The starting design was a 66-residue minibinder, modelled with its first helix and third strand resting against a loop of its target, the HutD protein from Bacillota.

Target sequence: MIQYNSYSGTILSIEDILLDSRDTLGCSKLFTIEDNEKNIINFLVTPSTYFIDNTLAQEGDFVTGFYDRNAPVPLIYPPQFRALIMAVNLGDINITVDFFNRNLISSNGMLRLNIAPTTLIVLENGQYFYQNPENHNLIVLYGPTTRSIPAITTPYRIIVLCNQN

Starting binder sequence: GDPAIEAGGELMEATKRHFGVDEEELKRLLAANGNRIPARLSPRLDVEIILKPYEIRIIATLRPPQ

Folding the sequences together gives this model.
């Protein structure tokens, strides 16, 4: 089960990355990201990176990337993360990627989901998910929350991750 | 915290310490040397230090113990 960390910032550059072959197609990209504290990190974007809504990214876009917190740590500066999930220009929409238990509470106990008939529930492939989203890793796109702990939200959309919990 | 962020920061600090410079001085040193300097920071740690338009990039190789 993947435990996700996230990093958000503005794309300063996108470059093709040549690992150990002549990859002239651009199938691997390195996104250089600057956060609001002027820290810089790099995201490695590969063919397996899931872009929410299949969105194109360019320099100047604000992104949130999600990576495996338990992945091996390379000896490189700035820090480099393999992007598993990428959200581009969400604006005021909040995003959480986490495991949600049988009570629809996130693993850190900070967010609880109130599913309404208006909540769109889909799989990574964009198809409807008709089962209960409890006990799954979820991408949750939401707006307002209550001011409680956990914060309660009626999300706009839930994307069920297929990477086994 | 995040181990990758901590490890990266330590690598930059070790590099600055090795050359006796701050980050701006390191940029000037790189620019004077073709934007790329190899260095051995310790008996077991080799780095390649690269000046990019938006960052200094440091790639380390850890030598195995003898």
């Amino acid at each position: 089960m993947i435990q996700y960390n996230s990093y958000s910032g503005t794309i300063l550059s996108i470059e093709d990355i040549l690992l150990d072959s002549r990859d002239t197609l651009g199938c691997s990209k390195l996104f250089t990201i600057e956060d609001n504290e002027k820290n810089i990190i790099n995201f490695l974007v590969t063919p397996s990176t899931y872009f929410i809504d299949n969105t194109l990214a360019q320099e100047g876009d604000f992104v949130t990337g999600f990576y495996d917190r338990n992945a091996p740590v390379p000896l490189i500066y700035p820090p480099q993360f393999r992007a598993l999930i990428m959200a581009v220009n969400l604006g005021d929409i909040n995003i959480t990627v986490d495991f949600f238990n049988r009570n629809l509470i996130s693993s850190n106990g900070m967010l609880r989901l109130n599913i309404a008939p208006t909540t769109l529930i889909v799989l990574e492939n964009g198809q409807y998910f008709y089962q209960n989203p409890e006990n799954h890793n979820l991408i949750v796109l939401y707006g307002p929350t209550t001011r409680s702990i956990p914060a309660i939200t009626t999300p706009y959309r839930i994307i069920v991750l297929c990477n086994q919990n | 915290g995040d181990p990758a962020i901590e490890a990266g920061g330590e690598l930059m600090e070790a590099t600055k310490r090795h050359f006796g410079v701050d980050e701006e001085e390191l940029k000037r040193l790189l620019a004077a040397n073709g934007n790329r300097i190899p260095a051995r920071l310790s008996p077991r740690l080799d780095v390649e230090i690269i000046l990019k338009p938006y960052e200094i990039r440091i790639i380390a190789t850890l030598r195995p113990p003898q």

Every structure and outcome here came from computed predictions of the interface, with no affinity ever measured.

Let me show you how the two fitted together. In the binder's third strand, I58 and A60 made backbone hydrogen bonds to the backbone of target Y77 and L75, respectively, while I59 lay against target I76 and L62 against target L75. Earlier in that strand, E55 hydrogen-bonded to target N42, and R57 formed a salt bridge with target E15. From the binder's helix, A4 met target V73 and F81, I5 met target P79, and L11 and M12 covered target I76 and Y77. Each round mutated the best design so far, which I'll call the parent.

In round one, after I5R/L62E, the binder showed a predicted loss in affinity relative to the parent. In the helix, R5 kept the contact with target P79 and added a hydrogen bond to target Y7. On the strand, however, E62 had no lasting partner where leucine had met target L75, and binder D2 let go of target Y67 and F81. A carboxylate is a poor companion for a leucine, but this round alone could not divide the blame between the mutations.

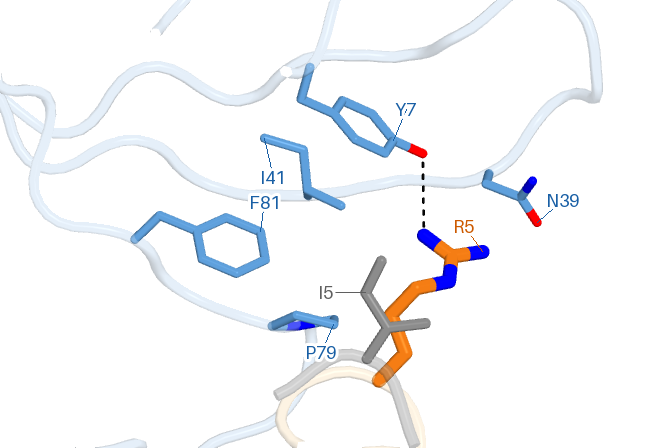
I5R with target Y7, N39, I41, P79 and F81; in the close-ups, the old side chain is gray, the new one orange and the target's residues blue. The close-ups each come from a single predicted structure, whose polar contacts are dashed; only those that persist from model to model count as bonds in the text.

In round two the change was I58W, and the computed verdict was destabilizing for binding. Tryptophan kept both the backbone hydrogen bond and the packing with target Y77. The differences lay around the helix: binder A7 and L11 picked up target Y77, A4 left target V73 and F81 for P79, and binder D2 also lost target F81. The large ring may have shifted how the helix sat.

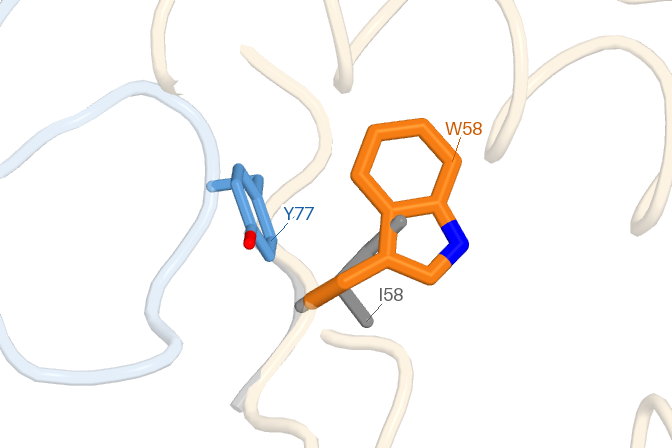
I58W beside target Y77.

Round three gave us the helix mutant L11F, and predicted target binding was diminished. Leucine had rested on target I76, whereas phenylalanine spread across target L75, I76 and Y77. Notice that touching more of the target did not make a better design. The contacts alone did not explain the loss.

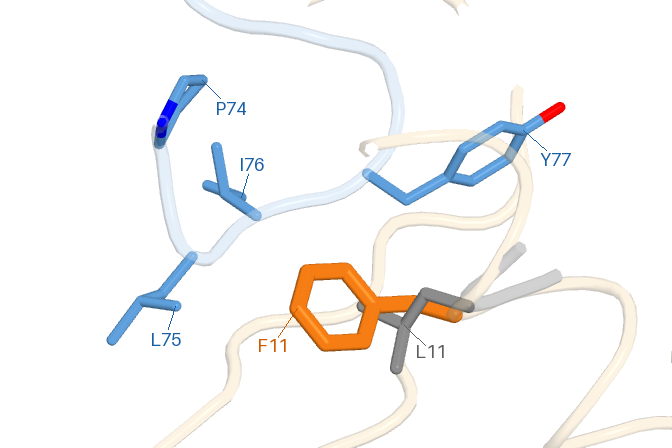
L11F with target P74, L75, I76 and Y77.

In round four, the interaction made by the P43D/E55Q variant was predicted to gain strength over the parent. Binder position 43, in a loop, had no persistent target contact before or after. On the strand, Q55 kept the hydrogen bond to target N42 and the packing against P78, and added a hydrogen bond to target T32. An amide can donate hydrogen bonds as well as accept them, which may suit these polar neighbors, although neither mutation was tested alone. Both were carried forward.

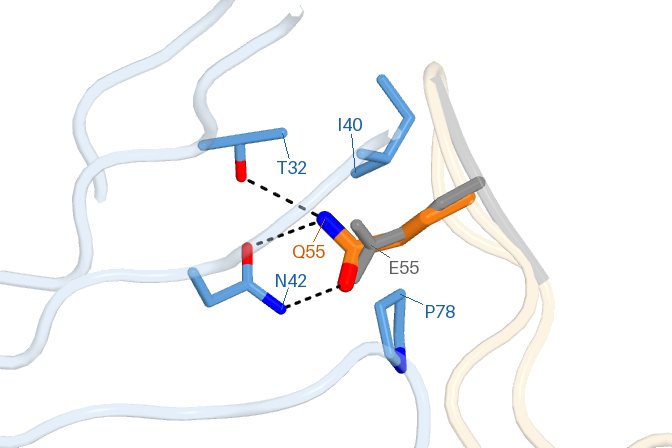
E55Q with target T32, I40, N42 and P78.

After I58Y, in round five, the binder showed a loss in modelled affinity against this new parent. The backbone hydrogen bond to target Y77 survived, but the packing that isoleucine had supplied did not. As with tryptophan, binder A7 and L11 gained target Y77 and A4 lost target F81; binder I5 also left target P79. Again, an aromatic ring here seemed to unsettle the helix.

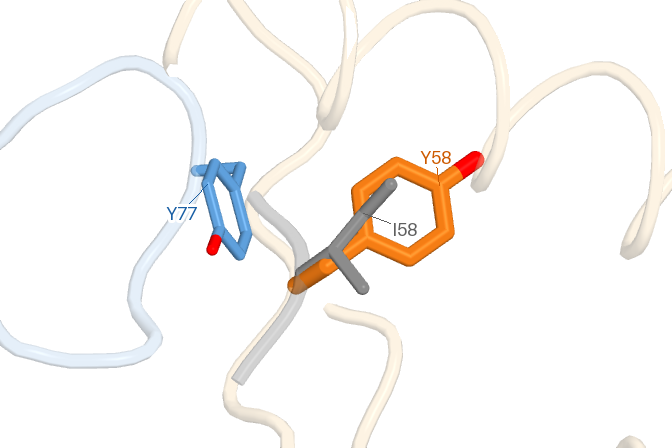
I58Y beside target Y77.

Round six brought I59A, which was computed to be destabilizing for binding. Isoleucine had reached from the strand to lie against target I76, while alanine only grazed target L75 and I76. Trimming the side chain to a methyl group probably gave up useful hydrophobic cover.

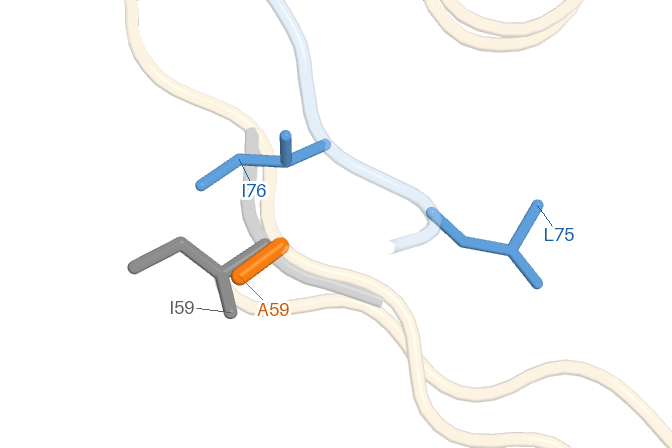
I59A with target L75 and I76.

In round seven the mutant was I5R, and predicted target binding was enhanced. Arginine lay against target P79 just as isoleucine had, something the hydrocarbon stretch of its side chain allows, so the contacts offered no clear reason for the gain. I5R joined the parent. Looking back, this made L62E the likelier culprit in round one, though the parent had changed in between.

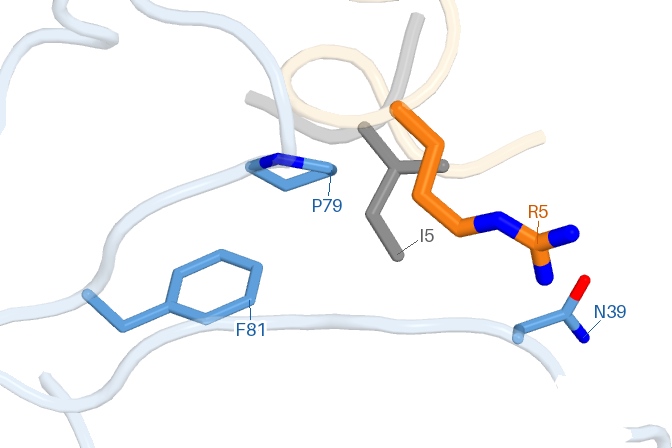
I5R with target N39, P79 and F81.

In round eight, the interaction made by the I58T variant lost a great deal of predicted strength against the parent. Isoleucine had held target Y77 through both backbone and side chain; with threonine, the binder could not be placed reliably at all. Threonine branches like isoleucine but is smaller and polar, which suggested that a strand-friendly shape was not enough here.

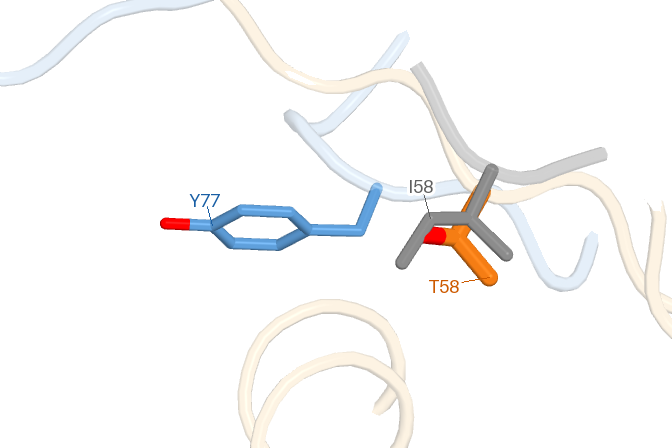
I58T beside target Y77.

After Q55Y/R57Q, in round nine, the binder's expected affinity fell below the parent's. Y55 lay against target T32, I40 and P78 but lacked glutamine's hydrogen bonds to T32 and N42. Binder R57, which in this parent touched target L30 and hydrogen-bonded to target Q80, became a glutamine that merely skimmed the target loop. Lost polar contacts were a plausible cause, but either mutation could have been responsible.

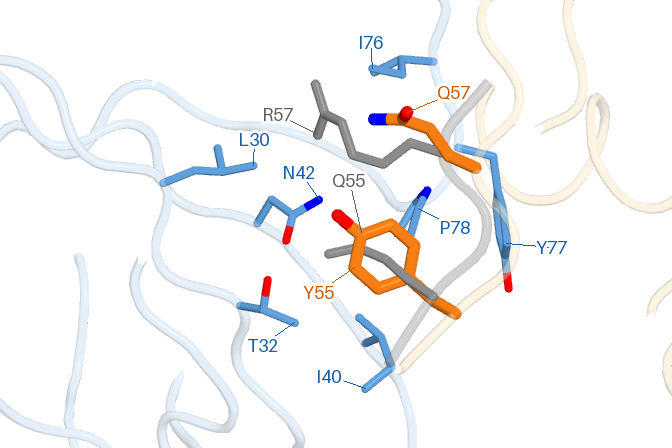
Q55Y/R57Q with target L30, T32, I40, N42, I76, Y77 and P78.

In round ten the change was I58D, and the computed verdict was strongly destabilizing for binding. No trustworthy bound arrangement emerged, so there were no new contacts to read. My inference is that a short, charged side chain, costly to bury and poorly suited to strands, could not replace isoleucine against target Y77.

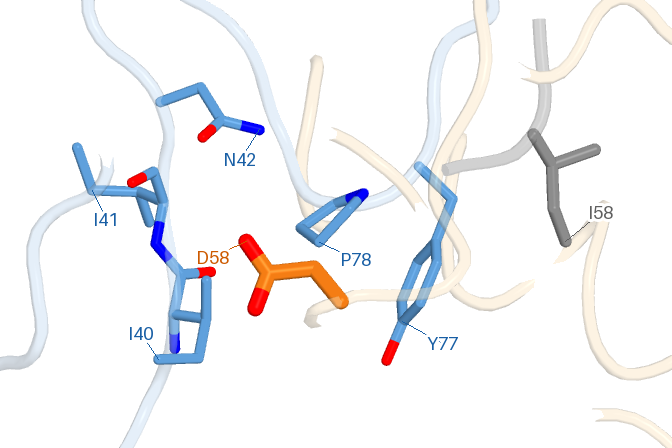
I58D, laid onto the earlier design's pose, with target I40, I41, N42, Y77 and P78.

Round eleven's mutant was L11I/A60V, and predicted target binding was sharply diminished. In the parent, L11 had met target I76 from the helix, and A60 had paired with target L75 from the strand. The variant's position on the target was too uncertain to interpret. Both mutations put a branch next to the backbone, which might have crowded the target loop, but their effects could not be separated.

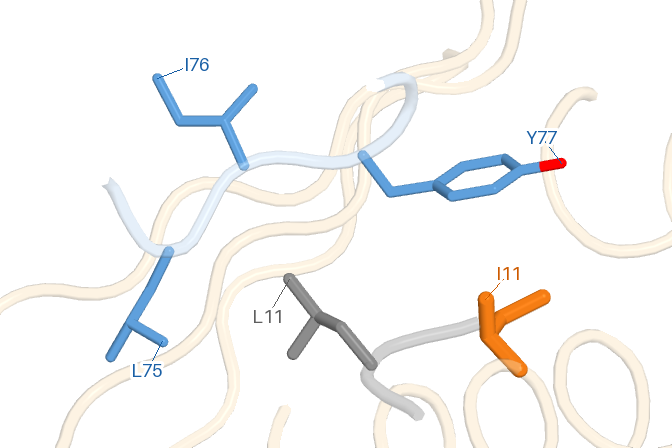
L11I, laid onto the earlier design's pose, with target L75, I76 and Y77.

In round twelve, the interaction made by the G8A variant gained modelled strength over the parent. Glycine had scarcely reached target I76 and Y77, whereas alanine's methyl group settled against target Y77 and P79. Meanwhile, binder R57 exchanged its hydrogen bond to target Q80 for a salt bridge with target E15. Alanine probably filled a small gap, and it may also have steadied the helix, as it often does in place of glycine. G8A was kept.

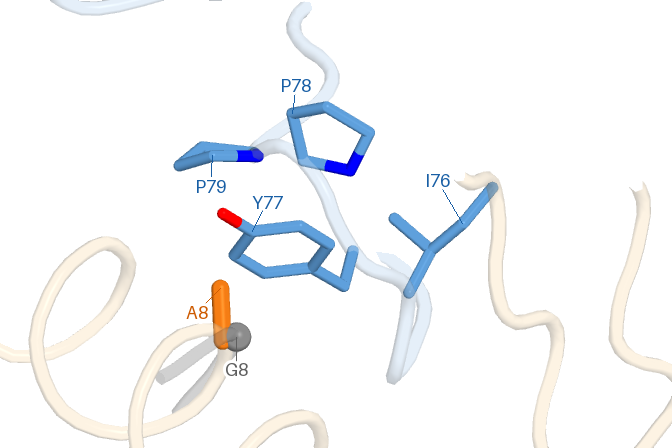
G8A with target I76, Y77, P78 and P79.

After Q55Y alone, in round thirteen, the binder showed about the same predicted affinity as the parent. This time tyrosine hydrogen-bonded to target E15 and T32 while lying against T32 and P78, apparently a fair trade for glutamine's contacts. Binder R57 switched back to target Q80. That pointed toward R57Q as the trouble in round nine, although both the parent and the tyrosine's contacts differed there. The parent retained Q55.

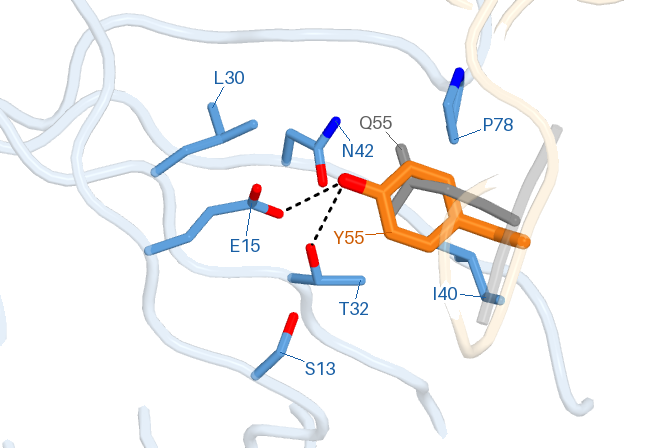
Q55Y with target S13, E15, L30, T32, I40, N42 and P78.

Round fourteen's change was A8W, computed to be severely destabilizing for binding. Where alanine had fitted against target Y77 and P79, tryptophan kept P79, lost Y77 and reached target V73 and F81. The space that accepted a methyl group was presumably too small for an indole ring.

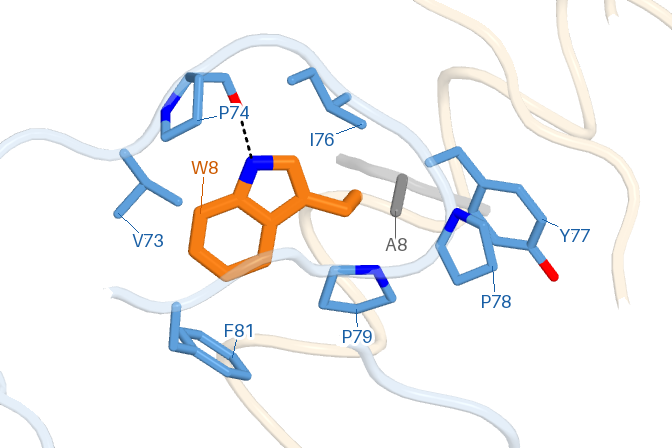
A8W with target V73, P74, I76, Y77, P78, P79 and F81.

In round fifteen the mutant was I56M, and predicted target binding was roughly preserved. Both side chains at this strand position only brushed target Y77 and P78, which may be why the swap mattered so little. Elsewhere, binder R57 moved from target E15 to Q80, and binder I59 lost its packing with target I76. The parent stayed as it was.

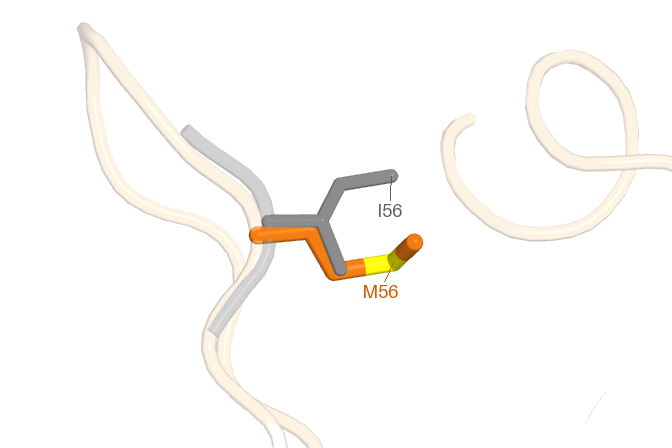
I56M, with no target residue close enough to be drawn.

In round sixteen, the interaction made by the G9L/A60L variant was predicted to lose much of its strength against the parent. G9, in the helix, had been in only glancing contact with target Y77, while A60 had sat directly against target L75. With both leucines present, no dependable complex was found. Added bulk may have kept the backbones from pairing, but I can't assign that to either mutation.

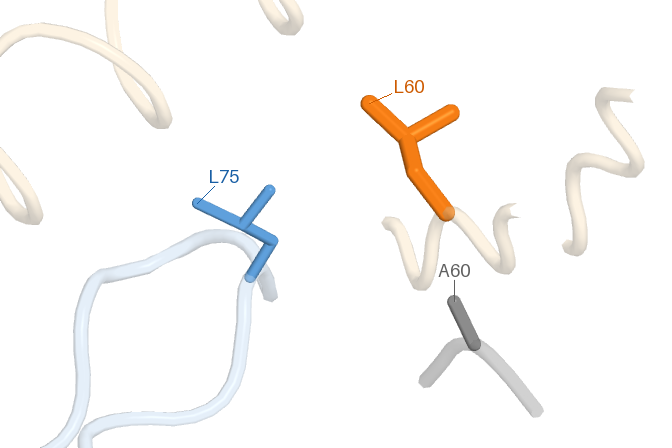
A60L beside target L75.

After A60G, in round seventeen, the binder showed a predicted gain in affinity over the parent. Glycine kept the backbone hydrogen bond to target L75 while giving up alanine's packing there. Binder I59 also lost target I76, and R57 traded target E15 for Q80. Those contacts did not account for the gain. Perhaps removing the side chain eased the backbone pairing, an idea consistent with the double mutants carrying valine or leucine here. A60G entered the parent.

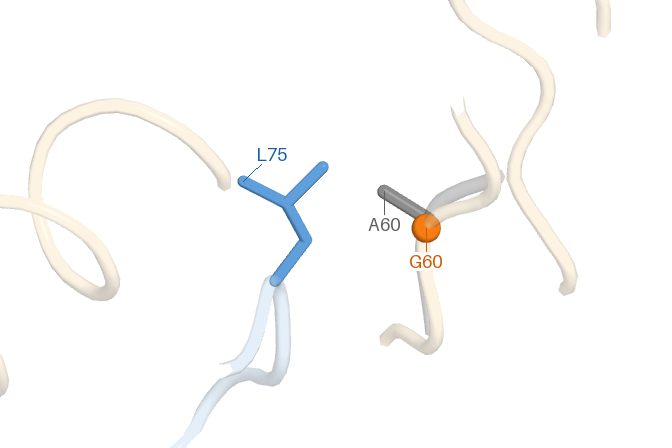
A60G beside target L75.

In round eighteen the change was R5W, and the computed verdict was about neutral for binding. In this parent, R5 hydrogen-bonded to target Y7 and lay against Y7 and P79. Tryptophan dropped that bond but extended the packing to target N39 and I41, while binder D2 lost its hydrogen bond to target Y67. Broader packing may have offset the polar losses. R5 stayed.

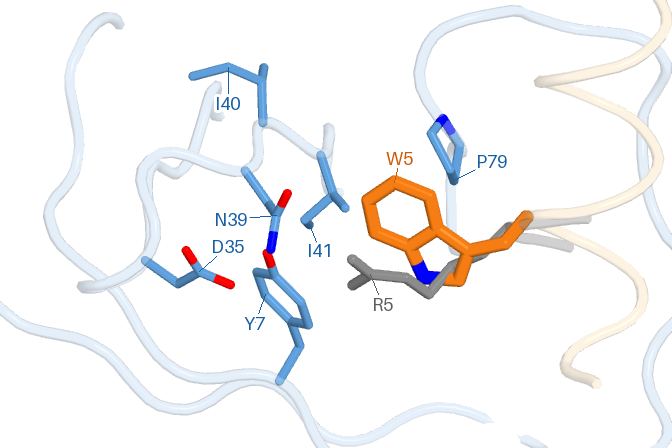
R5W with target Y7, D35, N39, I40, I41 and P79.

So the best design was the one from round seventeen, carrying I5R/G8A/P43D/E55Q/A60G. Its predicted binding was far better than that of the starting design, and its interface was modelled with confidence.

Final binder sequence: GDPAREAAGELMEATKRHFGVDEEELKRLLAANGNRIPARLSDRLDVEIILKPYQIRIIGTLRPPQ

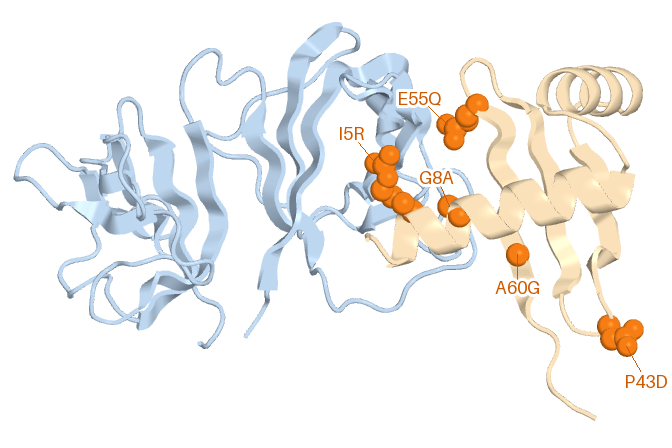
The whole final complex, with the target pale blue, the binder pale orange and the side chains that differ from the start as orange spheres.

What, then, did this target want from a binder? The predictions favored a strand paired with the target loop, through backbone hydrogen bonds from binder positions 58 and 60 to target Y77 and L75. Position 58 did best with isoleucine: aromatic rings were worse, and small polar or charged residues far worse. Position 60 did best with glycine. Nearby, isoleucine beat alanine at 59, even though its packing had faded in the final model, and leucine at 62 seemed worth keeping against target L75. At the strand's polar end, the favored designs had a hydrogen-bonding glutamine or tyrosine at 55 and an arginine at 57, within reach of target E15 or Q80.

On the binder's helix, the predictions favored a small alanine at 8 against target Y77 and P79, leucine over phenylalanine at 11, and either arginine or tryptophan at 5, where there was room to reach target Y7. They argued against a large ring at 8 and, less certainly because those mutations came in pairs, against bulk at 9 or 60 and a negative charge at 62.